# Editing an antibody Fv against MPT70

The target is the bacterial immunogenic protein MPT70.

Target sequence: MDNTLRGTGPFTLFAPIDKAFERLPQETKDTLWANKSKLKQVLSYHVVKGKLTADDLKDGQQIQTLEGHKFTVRRDGGTIYIDKAVLKVSNIPCSNGELHVLEDVIMPPLAK

Starting Fv, numbered sequentially along each chain: VH: EVQLVESGGGLVQPGGSLRLSCAASGFTFSDYRMHWVRQAPGKGLEWVGLIYLKKGTAIYDPKFQDRATISADNSKNTAYLQMNSLRAEDTAVYYCARTSAMSLKYWGQGTLVTVSS VL: DIQMTQSPSSLSASVGDRVTITCRASRDIRGYLNWYQQKPGKAPKVLIYYADRLQEGVPSRFSGSGSGTDYTLTISSLQPEDFATYYCLQSINNLWTFGQGTKVEIK

Predicted structure:
């Protein structure tokens, strides 16, 4: 993860709150703790190359993640969703990009 | 209070055209997507398409792609479904619906279109 | 192009029965699955969104479960007002698809 973020930034990170990890089904948590490759895959799904502000996140847009799959942005009134996750706090600037806070963990899709 | 009201239904001859209206109130219209869903008598629900109200871009089920046009007038808070080359199987109640959390939470009462000679 | 198949197409049940309706998608829909109830002459009403989240105002006897391609709506103790037709809807992408519906009838 950190080697990727030391690349040619900028990056945008969609960081779940701590409670989002606690709410994951126990079976899912057990799988992630047992499989570091799967954990890295899930974490990489939360990272996008480039600097994306909340205004850059358009309704219906599909955005490719460092994991390789795309997540879908939806806007519903004033609320922004990344896949199923509500974007709680947006536009936190970082030295190497942008940070947004998600209510839930987002999971990459199953294999094609 | 979110309200959706469909209108423009009625009797149409085969081969004819009809434009249905969906008047909306109680929300910032352009911030949402509007969907059209129909239901033939005694049959199930059938998704026709949607419009992204901010951009004006519409997406259709391929079944309707060549005969349907979904549009909107944001100054009137109104979405439209234009159907051309109508056939008997297009007889249905047509609903508009607005999303919430990727579900169709708000529905109108529907407007009946009857295609008959 | 995602196909949705509901099972069963209809069922008969008595008040107090536990009712289970299933919906199968032709590919992974990642929990983007809604359940709707429709009574004759009325517009559909959303019961469950995101596969397992109960819509505000919907009684707790309704629940949803499932993942991947297989999803289930359960009514834990059927009430007289629950005799209706139920539909699933997948909403993972730009092309949304209803299942064909399940009619729940009084026995």
């Amino acid at each position: 993860m950190d080697n990727t973020l030391r690349g040619t930034g900028p990056f945008t990170l969609f960081a779940p709150i701590d409670k989002a990890f606690e709410r994951l089904p126990q079976e899912t948590k057990d799988t992630l703790w047992a499989n570091k490759s799967k954990l890295k895959q899930v974490l990489s799904y939360h990272v996008v190359k480039g600097k994306l502000t909340a205004d850059d996140l358009k309704d219906g847009q599909q955005i490719q993640t460092l994991e390789g799959h795309k997540f879908t942005v939806r806007r519903d009134g004033g609320t922004i969703y990344i896949d199923k996750a509500v974007l709680k706090v947006s536009n936190i600037p970082c030295s190497n990009g942008e940070l947004h806070v998600l209510e839930d963990v987002i999971m990459p899709p199953l294999a094609k | 209070e979110v309200q959706l009201v469909e209108s423009g239904g009625g009797l149409v001859q085969p081969g004819g055209s009809l434009r249905l209206s969906c008047a909306a109130s109680g929300f910032t219209f352009s911030d949402y997507r509007m969907h059209w869903v129909r239901q033939a008598p005694g049959k199930g629900l059938e998704w026709v398409g949607l419009i992204y109200l901010k951009k004006g871009t519409a997406i259709y089920d391929p079944k309707f792609q060549d005969r349907a046009t979904i549009s909107a007038d944001n100054s009137k808070n109104t979405a439209y479904l234009q159907m051309n080359s109508l056939r008997a199987e297009d007889t249905a109640v047509y609903y508009c619906a607005r999303t919430s959390a990727m579900s169709l939470k708000y529905w109108g009462q529907g407007t009946l279109v009857t295609v008959s000679s | 192009d995602i196909q949705m198949t509901q099972s069963p197409s209809s069922l008969s049940a008595s008040v107090g029965d536990r009712v289970t309706i299933t919906c199968r998608a032709s590919r992974d829909i990642r929990g983007y699955l809604n359940w709707y109830q429709q009574k004759p002459g009325k517009a559909p009403k959303v019961l469950i969104y995101y596969a397992d989240r109960l819509q505000e105002g919907v009684p707790s006897r309704f629940s949803g479960s499932g993942s991947g391609t297989d999803y289930t709506l359960t009514i834990s103790s059927l009430q007289p007002e629950d005799f209706a037709t139920y539909y699933c809807l997948q909403s993972i992408n730009n092309l949304w698809t209803f299942g064909q519906g399940t009619k729940v009838e009084i026995k």

All structures and binding outcomes here come from computation, not experiment.

## VH R33A

VH R33, in CDR-H1, forms a salt bridge with target D59 but also lies near the like charge of target R74. The computed result of R33A is weaker binding. The variant cannot be placed reliably on the target. In this background, the salt bridge may be worth more than relief from repulsion. The starting design remains the reference.

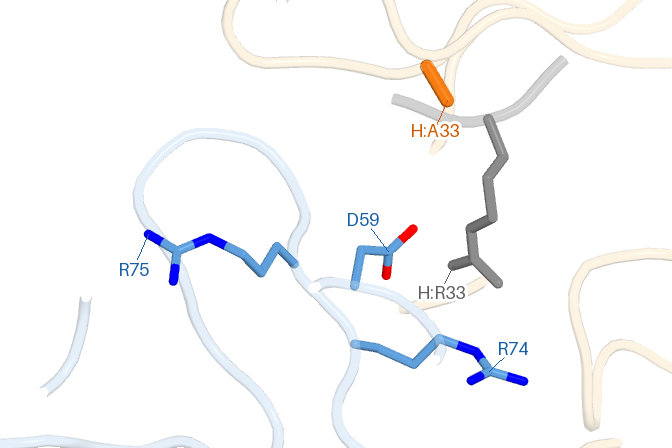
VH R33A beside target D59, R74 and R75, with the old side chain gray, the new one orange and target residues blue. In every panel, a dashed line is a polar contact in that particular model; the text goes by what most predictions agree on, which may be fewer bonds.

## VH D31N/Y32N/M102W with VL Y32F

VH D31 rests against target G77, VH Y32 against target D76 and G77, and VH M102 against target R74. VL Y32 lies on target D83 and K84 and hydrogen-bonds to the latter's backbone. The modeled complex suggests that these edits greatly loosen binding. No dependable pose emerges, so the loss cannot be assigned to any one edit, and all are discarded.

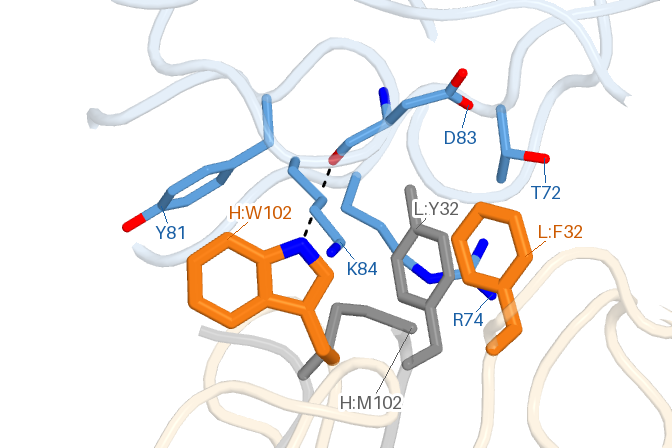
VH M102W and VL Y32F with target T72, R74, Y81, D83 and K84.

## VH R98N

VH R98, at the base of CDR-H3, makes no persistent contact with the target. The expectation is that R98N weakens binding, and it is dropped. Its pose is uncertain, and contacts offer no explanation. Arginine here often supports the shape of CDR-H3, so the effect may be indirect.

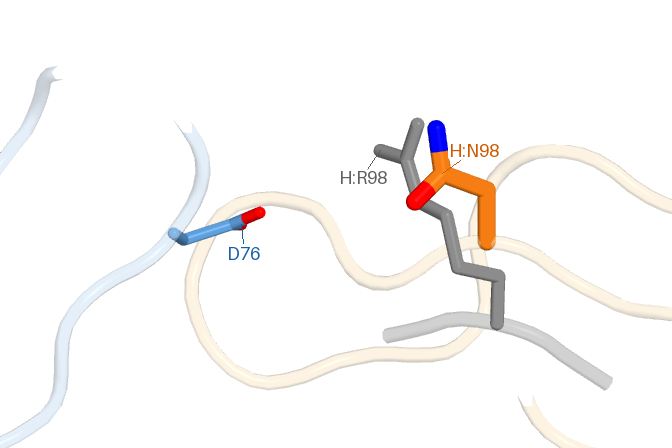
VH R98N near target D76.

## VH D31Q/T99K with VL Y50D

VH D31 contacts target G77, VH T99 grazes target D76, and VL Y50, in CDR-L2, leans on target K84. Introduced together, these edits give a predicted affinity that is severely compromised. The binding geometry is unresolved. Although both new charges look complementary to nearby target residues, charged groups must shed water on burial, which may cost more than pairing returns. The reference stands.

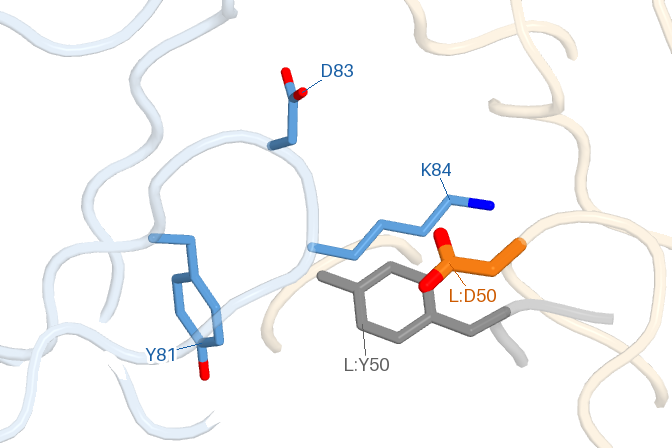
VL Y50D with target Y81, D83 and K84.

## VH D31G with VL Y50L/N93Q

VH D31 sits against target G77 and VL Y50 against target K84, while VL N93, in CDR-L3, brushes target R74. Per the model, this set probably boosts affinity, and it becomes the reference.

VH G31 makes a main-chain hydrogen bond with the backbone of target G77. VL L50 keeps the contact with target K84, which VH M102 now also reaches, and VL Q93 remains peripheral. A closer backbone approach and a better fit around the lysine are both plausible, but this variant cannot separate them.

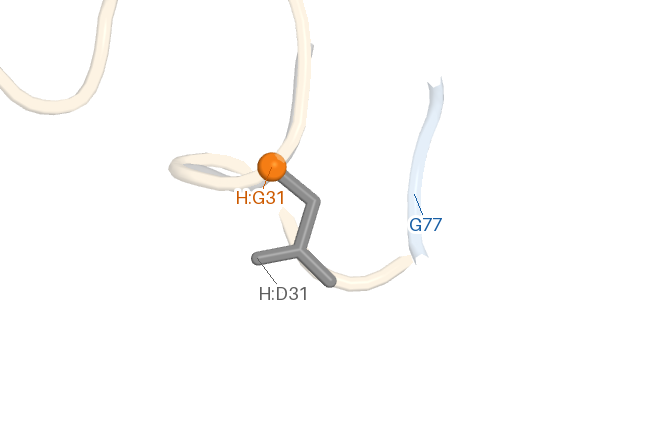
VH D31G beside target G77.

## VH Y52G/M102G with VL G31K

VH Y52, in CDR-H2, covers target D59 and G60. VH M102 lies against target R74, Y81 and K84, and VL G31 just reaches that lysine. Were the binder to take on these edits, the predicted result would be a large loss of binding. No pose is well supported. The glycines remove substantial packing surface and the new lysine brings positive charge toward target K84; either could contribute. None is kept.

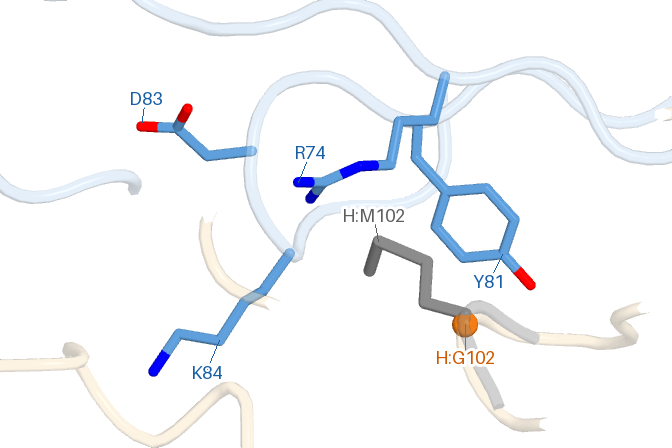
VH M102G with target R74, Y81, D83 and K84, the variant overlaid on the earlier design's pose.

## VH A101P

VH A101, in CDR-H3, hydrogen-bonds through its backbone to target D76. The computed result of A101P is tighter binding, and the edit joins the reference.

Proline has no amide hydrogen to donate, and its ring instead nestles against target D76 and Y81. Meanwhile, VL Y32 loses its contact with target D83 and its bond to the backbone of target K84. Ring packing and a stiffer CDR-H3 presumably outweigh these losses.

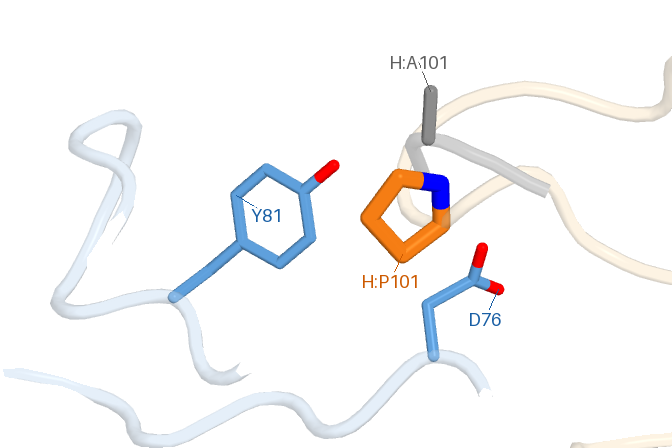
VH A101P with target D76 and Y81.

## VH G31D

VH G31 shares a backbone hydrogen bond with target G77. The modeled complex suggests that restoring aspartate loosens binding relative to the reference. VH D31 only skims target D59, R75 and G77, and the bond disappears, although VH P101 gains contact with target R74. Loss of the backbone bond in this setting is the likely cost. Glycine stays.

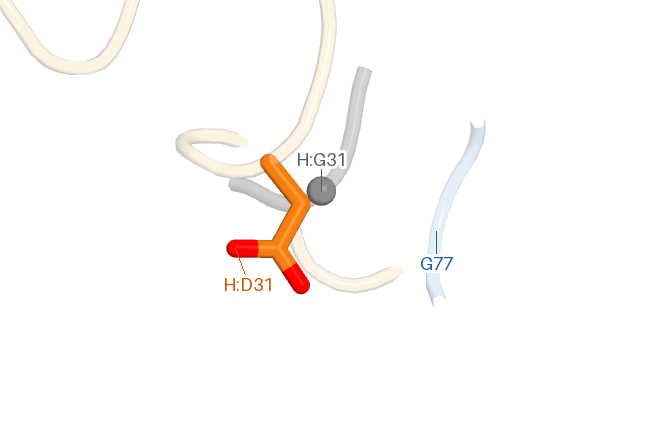
VH G31D beside target G77.

## VH G31H with VL R30W/Y32W

VH G31 bonds to the backbone of target G77, and VL Y32 contacts target K84. VL R30, in CDR-L1, forms a salt bridge with target D83, hydrogen-bonds with target K84 and M107, and rests on target P109. These edits are expected to weaken binding sharply and are rejected. The variant has no reliable placement. Tryptophan cannot reproduce the arginine's salt bridge, though crowding by any of the larger rings could also matter.

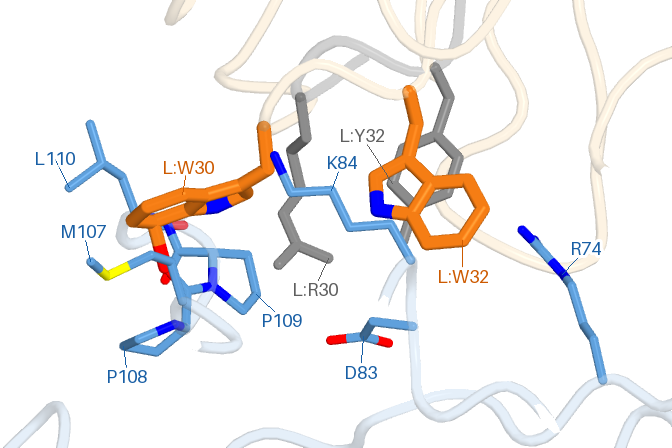
VL R30W/Y32W with target R74, D83, K84 and M107 through L110.

## VH P101R with VL G31N/Y32F/I92L

VH P101 fits against target D76 and Y81. VL Y32 contacts target K84, which VL G31 grazes, and the VL I92 backbone bonds to target R74. Introduced into the reference, this combination gives a much lower predicted affinity and is set aside.

The pose shifts. VH R101 bonds through its backbone to target D76, VL N31 meets target K84, and VL F32 lies on target T72, R74 and D83; VL L92 retains the backbone bond. VH R33 and Y52 gain polar contacts, but VH Y32 and Y52 lose packing. The new bonds apparently do not compensate for the disturbed fit.

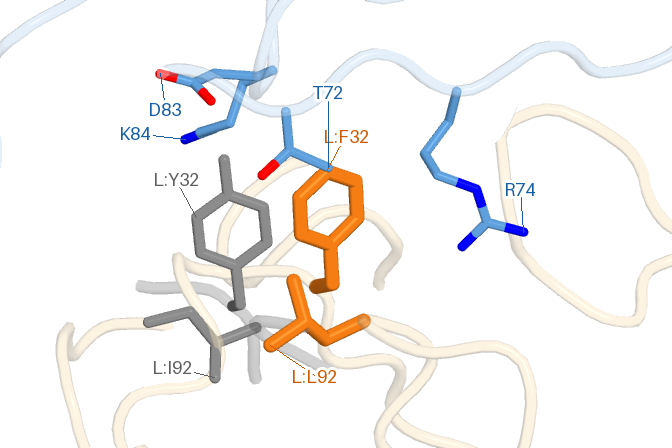
VL Y32F/I92L with target T72, R74, D83 and K84.

## VL Y32F

VL Y32 rests against target K84, and this edit removes only its hydroxyl. Per the model, Y32F probably lowers affinity. Yet VL F32 touches both target D83 and K84, VL D28 reaches target L110, and VL R30 gains a hydrogen bond to target Y45. These contacts do not explain the decline. Tyrosine remains in the reference.

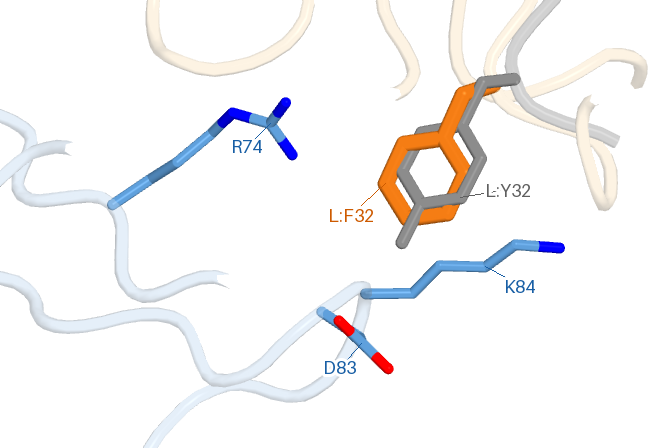
VL Y32F with target R74, D83 and K84.

## VH G31S/P101D with VL R30K

VH G31 bonds to target G77, VH P101 contacts target D76 and Y81, and VL R30 engages target D83, K84, M107 and P109. Were these edits adopted, binding would be predicted to fall steeply, so the reference is unchanged.

In a shifted pose, VL K30 has only glancing contacts with target Q62, K70, T72 and K84. VH S31 skims target G77 and G78, while VH D101 makes a backbone bond to target D76. Lysine may lack the arginine's capacity to bridge several partners, but losing proline and placing an acid beside target D76 are also suspects.

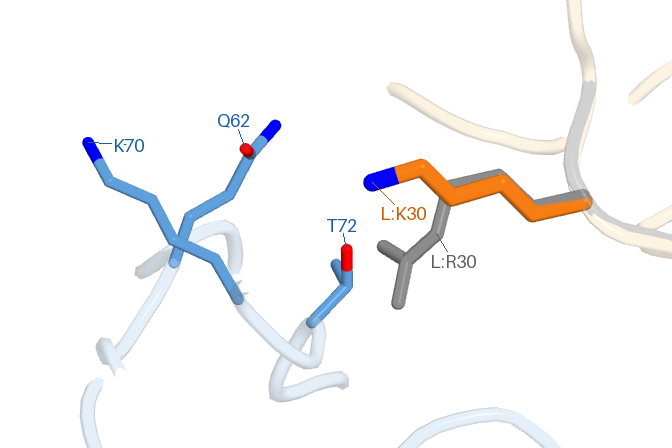
VL R30K with target Q62, K70 and T72, the old binder overlaid on the new pose.

## VH M102W

VH M102, in CDR-H3, lies against target R74, Y81 and K84. The computed result of M102W is tighter binding. Tryptophan preserves these contacts and adds a hydrogen bond to the backbone of target D83. Its broad indole probably suits the tyrosine and long basic side chains while supplying a donor that methionine's side chain lacks. The edit is carried forward, and its presence in an earlier, unfavorable set shows how combinations can mask a useful change.

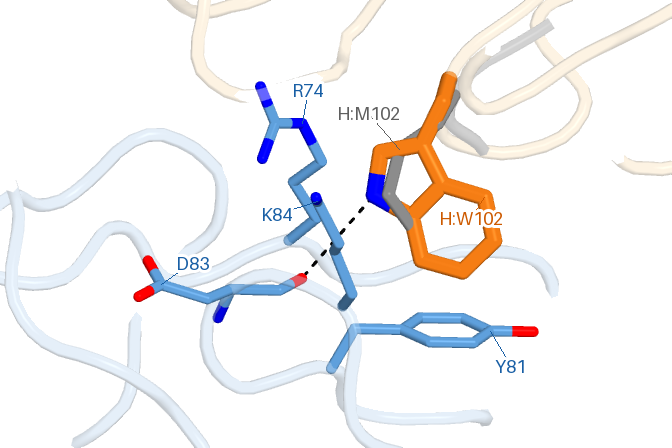
VH M102W with target R74, Y81, D83 and K84.

## VH T99I with VL G31S/I92L/Q93E

VH T99, VL G31 and VL Q93 lightly touch target D76, K84 and the Q62/R74 pair, respectively. The VL I92 backbone bonds to target R74. The modeled complex suggests that these edits loosen binding considerably, and they are not retained.

All the new residues make only marginal contact. VL L92 loses the bond to target R74 and VL E93 no longer reaches that arginine, although VL R30 bonds to target Y45. A weaker hold on target R74 may contribute, but no edit is isolated.

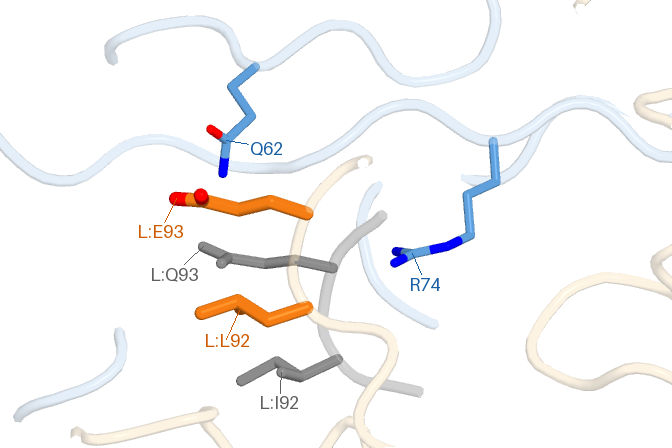
VL Q93E/I92L with target Q62 and R74.

## VL L50Y

VL L50 lies against target K84, and this edit restores the starting tyrosine. The expectation is that L50Y weakens binding greatly. Tyrosine still contacts the lysine, while VL R30 and Y32 gain hydrogen bonds to target Y45 and D83, respectively. The contacts leave the loss unexplained, though compact leucine may fit better beside the lysine's aliphatic stem. Leucine stays, now supported by an isolated comparison.

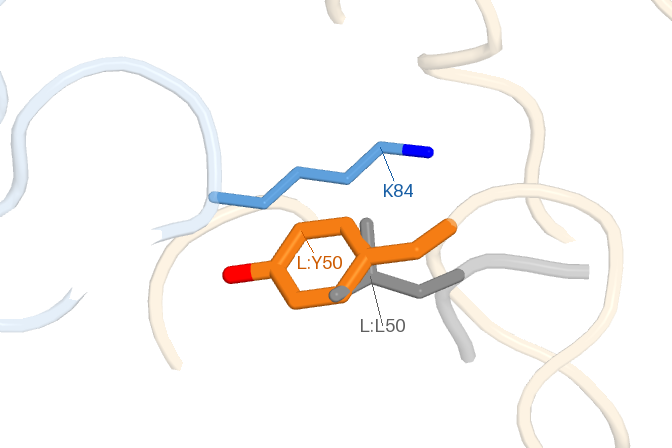
VL L50Y beside target K84.

## VH P101A

VH P101 sits against target D76 and Y81, next to VH W102. Introduced into the reference, P101A gives a predicted affinity that is compromised. Alanine touches both residues and recovers the backbone bond to target D76, but VH W102 loses its bond to target D83. Proline may therefore help by holding the loop and its neighbor in position, and it is retained.

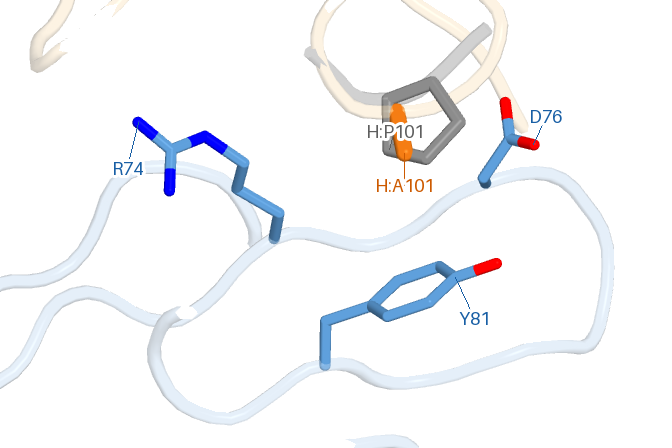
VH P101A with target R74, D76 and Y81.

## VH K55E/P101A/W102M with VL Q93N

VH K55, in CDR-H2, hydrogen-bonds to the backbone of target D59. VH P101 and W102 together cover target R74, D76, Y81 and K84, with the tryptophan bonded to target D83. VL Q93 brushes target Q62 and R74. Per the model, this set probably lowers affinity drastically. No trustworthy pose remains. Two individually favored CDR-H3 edits are undone, and glutamate near target D59 may add repulsion. The reference is kept.

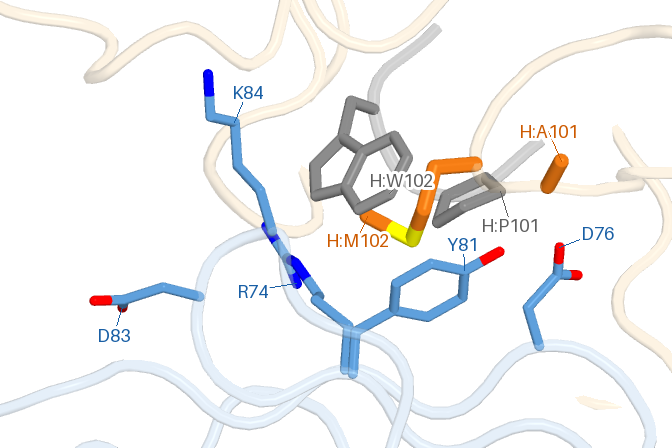
VH W102M/P101A with target R74, D76, Y81, D83 and K84.

## VH G31D/R33A with VL Y32F/Q93N

VH G31 bonds to target G77, and VH R33 pairs with target D59 while lying near target R74. VL Y32 contacts target K84, and VL Q93 grazes target Q62 and R74. Were the binder to take on these edits, the predicted result would be an improvement in binding. The variant becomes the reference.

VH D31 now keeps the backbone bond and also rests on target G77. VH A33 gives up the salt bridge, but removes the like-charge encounter. VL F32 spreads across target R74, D83 and K84, while VL N93 stays peripheral. VL N94 gains packing and a hydrogen bond at target G60, and VL R30 bonds to target Y45.

VH G31D, VH R33A and VL Y32F were each predicted to weaken binding alone, in earlier backgrounds. Together, and with VH W102 present, these edits may let VL settle closer around target R74, but none can claim the credit individually.

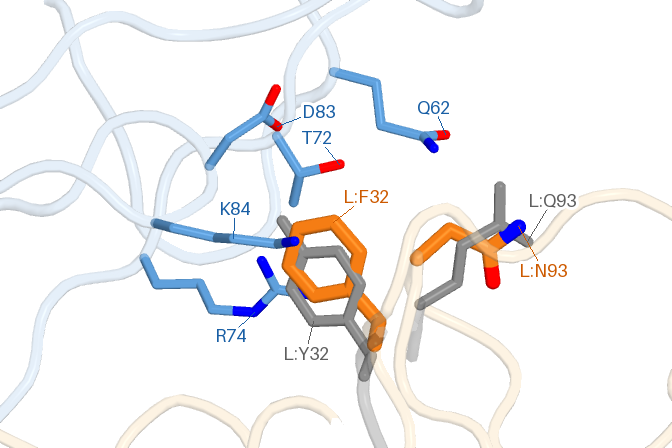
VL Y32F/Q93N with target Q62, T72, R74, D83 and K84.

## The resulting design

This last variant is the best overall, with a confidently modeled interface and far stronger predicted binding than the start. Its net edits are VH R33A/A101P/M102W and VL Y32F/Y50L.

Final sequence: VH: EVQLVESGGGLVQPGGSLRLSCAASGFTFSDYAMHWVRQAPGKGLEWVGLIYLKKGTAIYDPKFQDRATISADNSKNTAYLQMNSLRAEDTAVYYCARTSPWSLKYWGQGTLVTVSS VL: DIQMTQSPSSLSASVGDRVTITCRASRDIRGFLNWYQQKPGKAPKVLIYLADRLQEGVPSRFSGSGSGTDYTLTISSLQPEDFATYYCLQSINNLWTFGQGTKVEIK

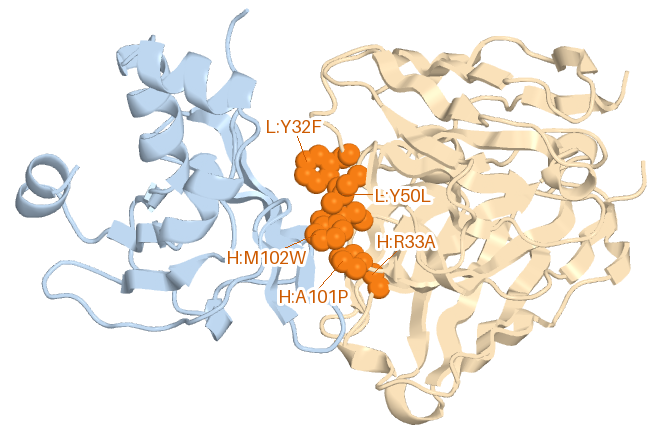
The whole final complex, with the target pale blue, the binder pale orange and side chains that differ from the start as orange spheres.

## What MPT70 asks of a binder

The predictions favor shaped, largely nonpolar surfaces against target R74, D76, Y81 and K84: rigid proline at VH 101, tryptophan with its hydrogen-bond donor at VH 102, and leucine at VL 50. VL 32 carries an aromatic ring, with the choice of phenylalanine or tyrosine depending on context.

Polar anchors surround this center. Arginine at VL 30 links target D83 with Y45, K84 and M107, while the backbones of VH P101, VL S91 and VL I92 hold target R74. The VH 31 backbone bonds to target G77, flanked by VH Y32, and VH Y52 and VL N94 cover target G60.

The predictions disfavor reverting VH P101 or VL L50 and replacing VH R98 with asparagine. Sets that replace VL R30, strip packing side chains to glycine or add charge near the center also fare poorly, though individual blame is uncertain. Small residues at VH 33 are favored only in the final combination, and extra hydrogen bonds alone are no assurance of better predicted binding.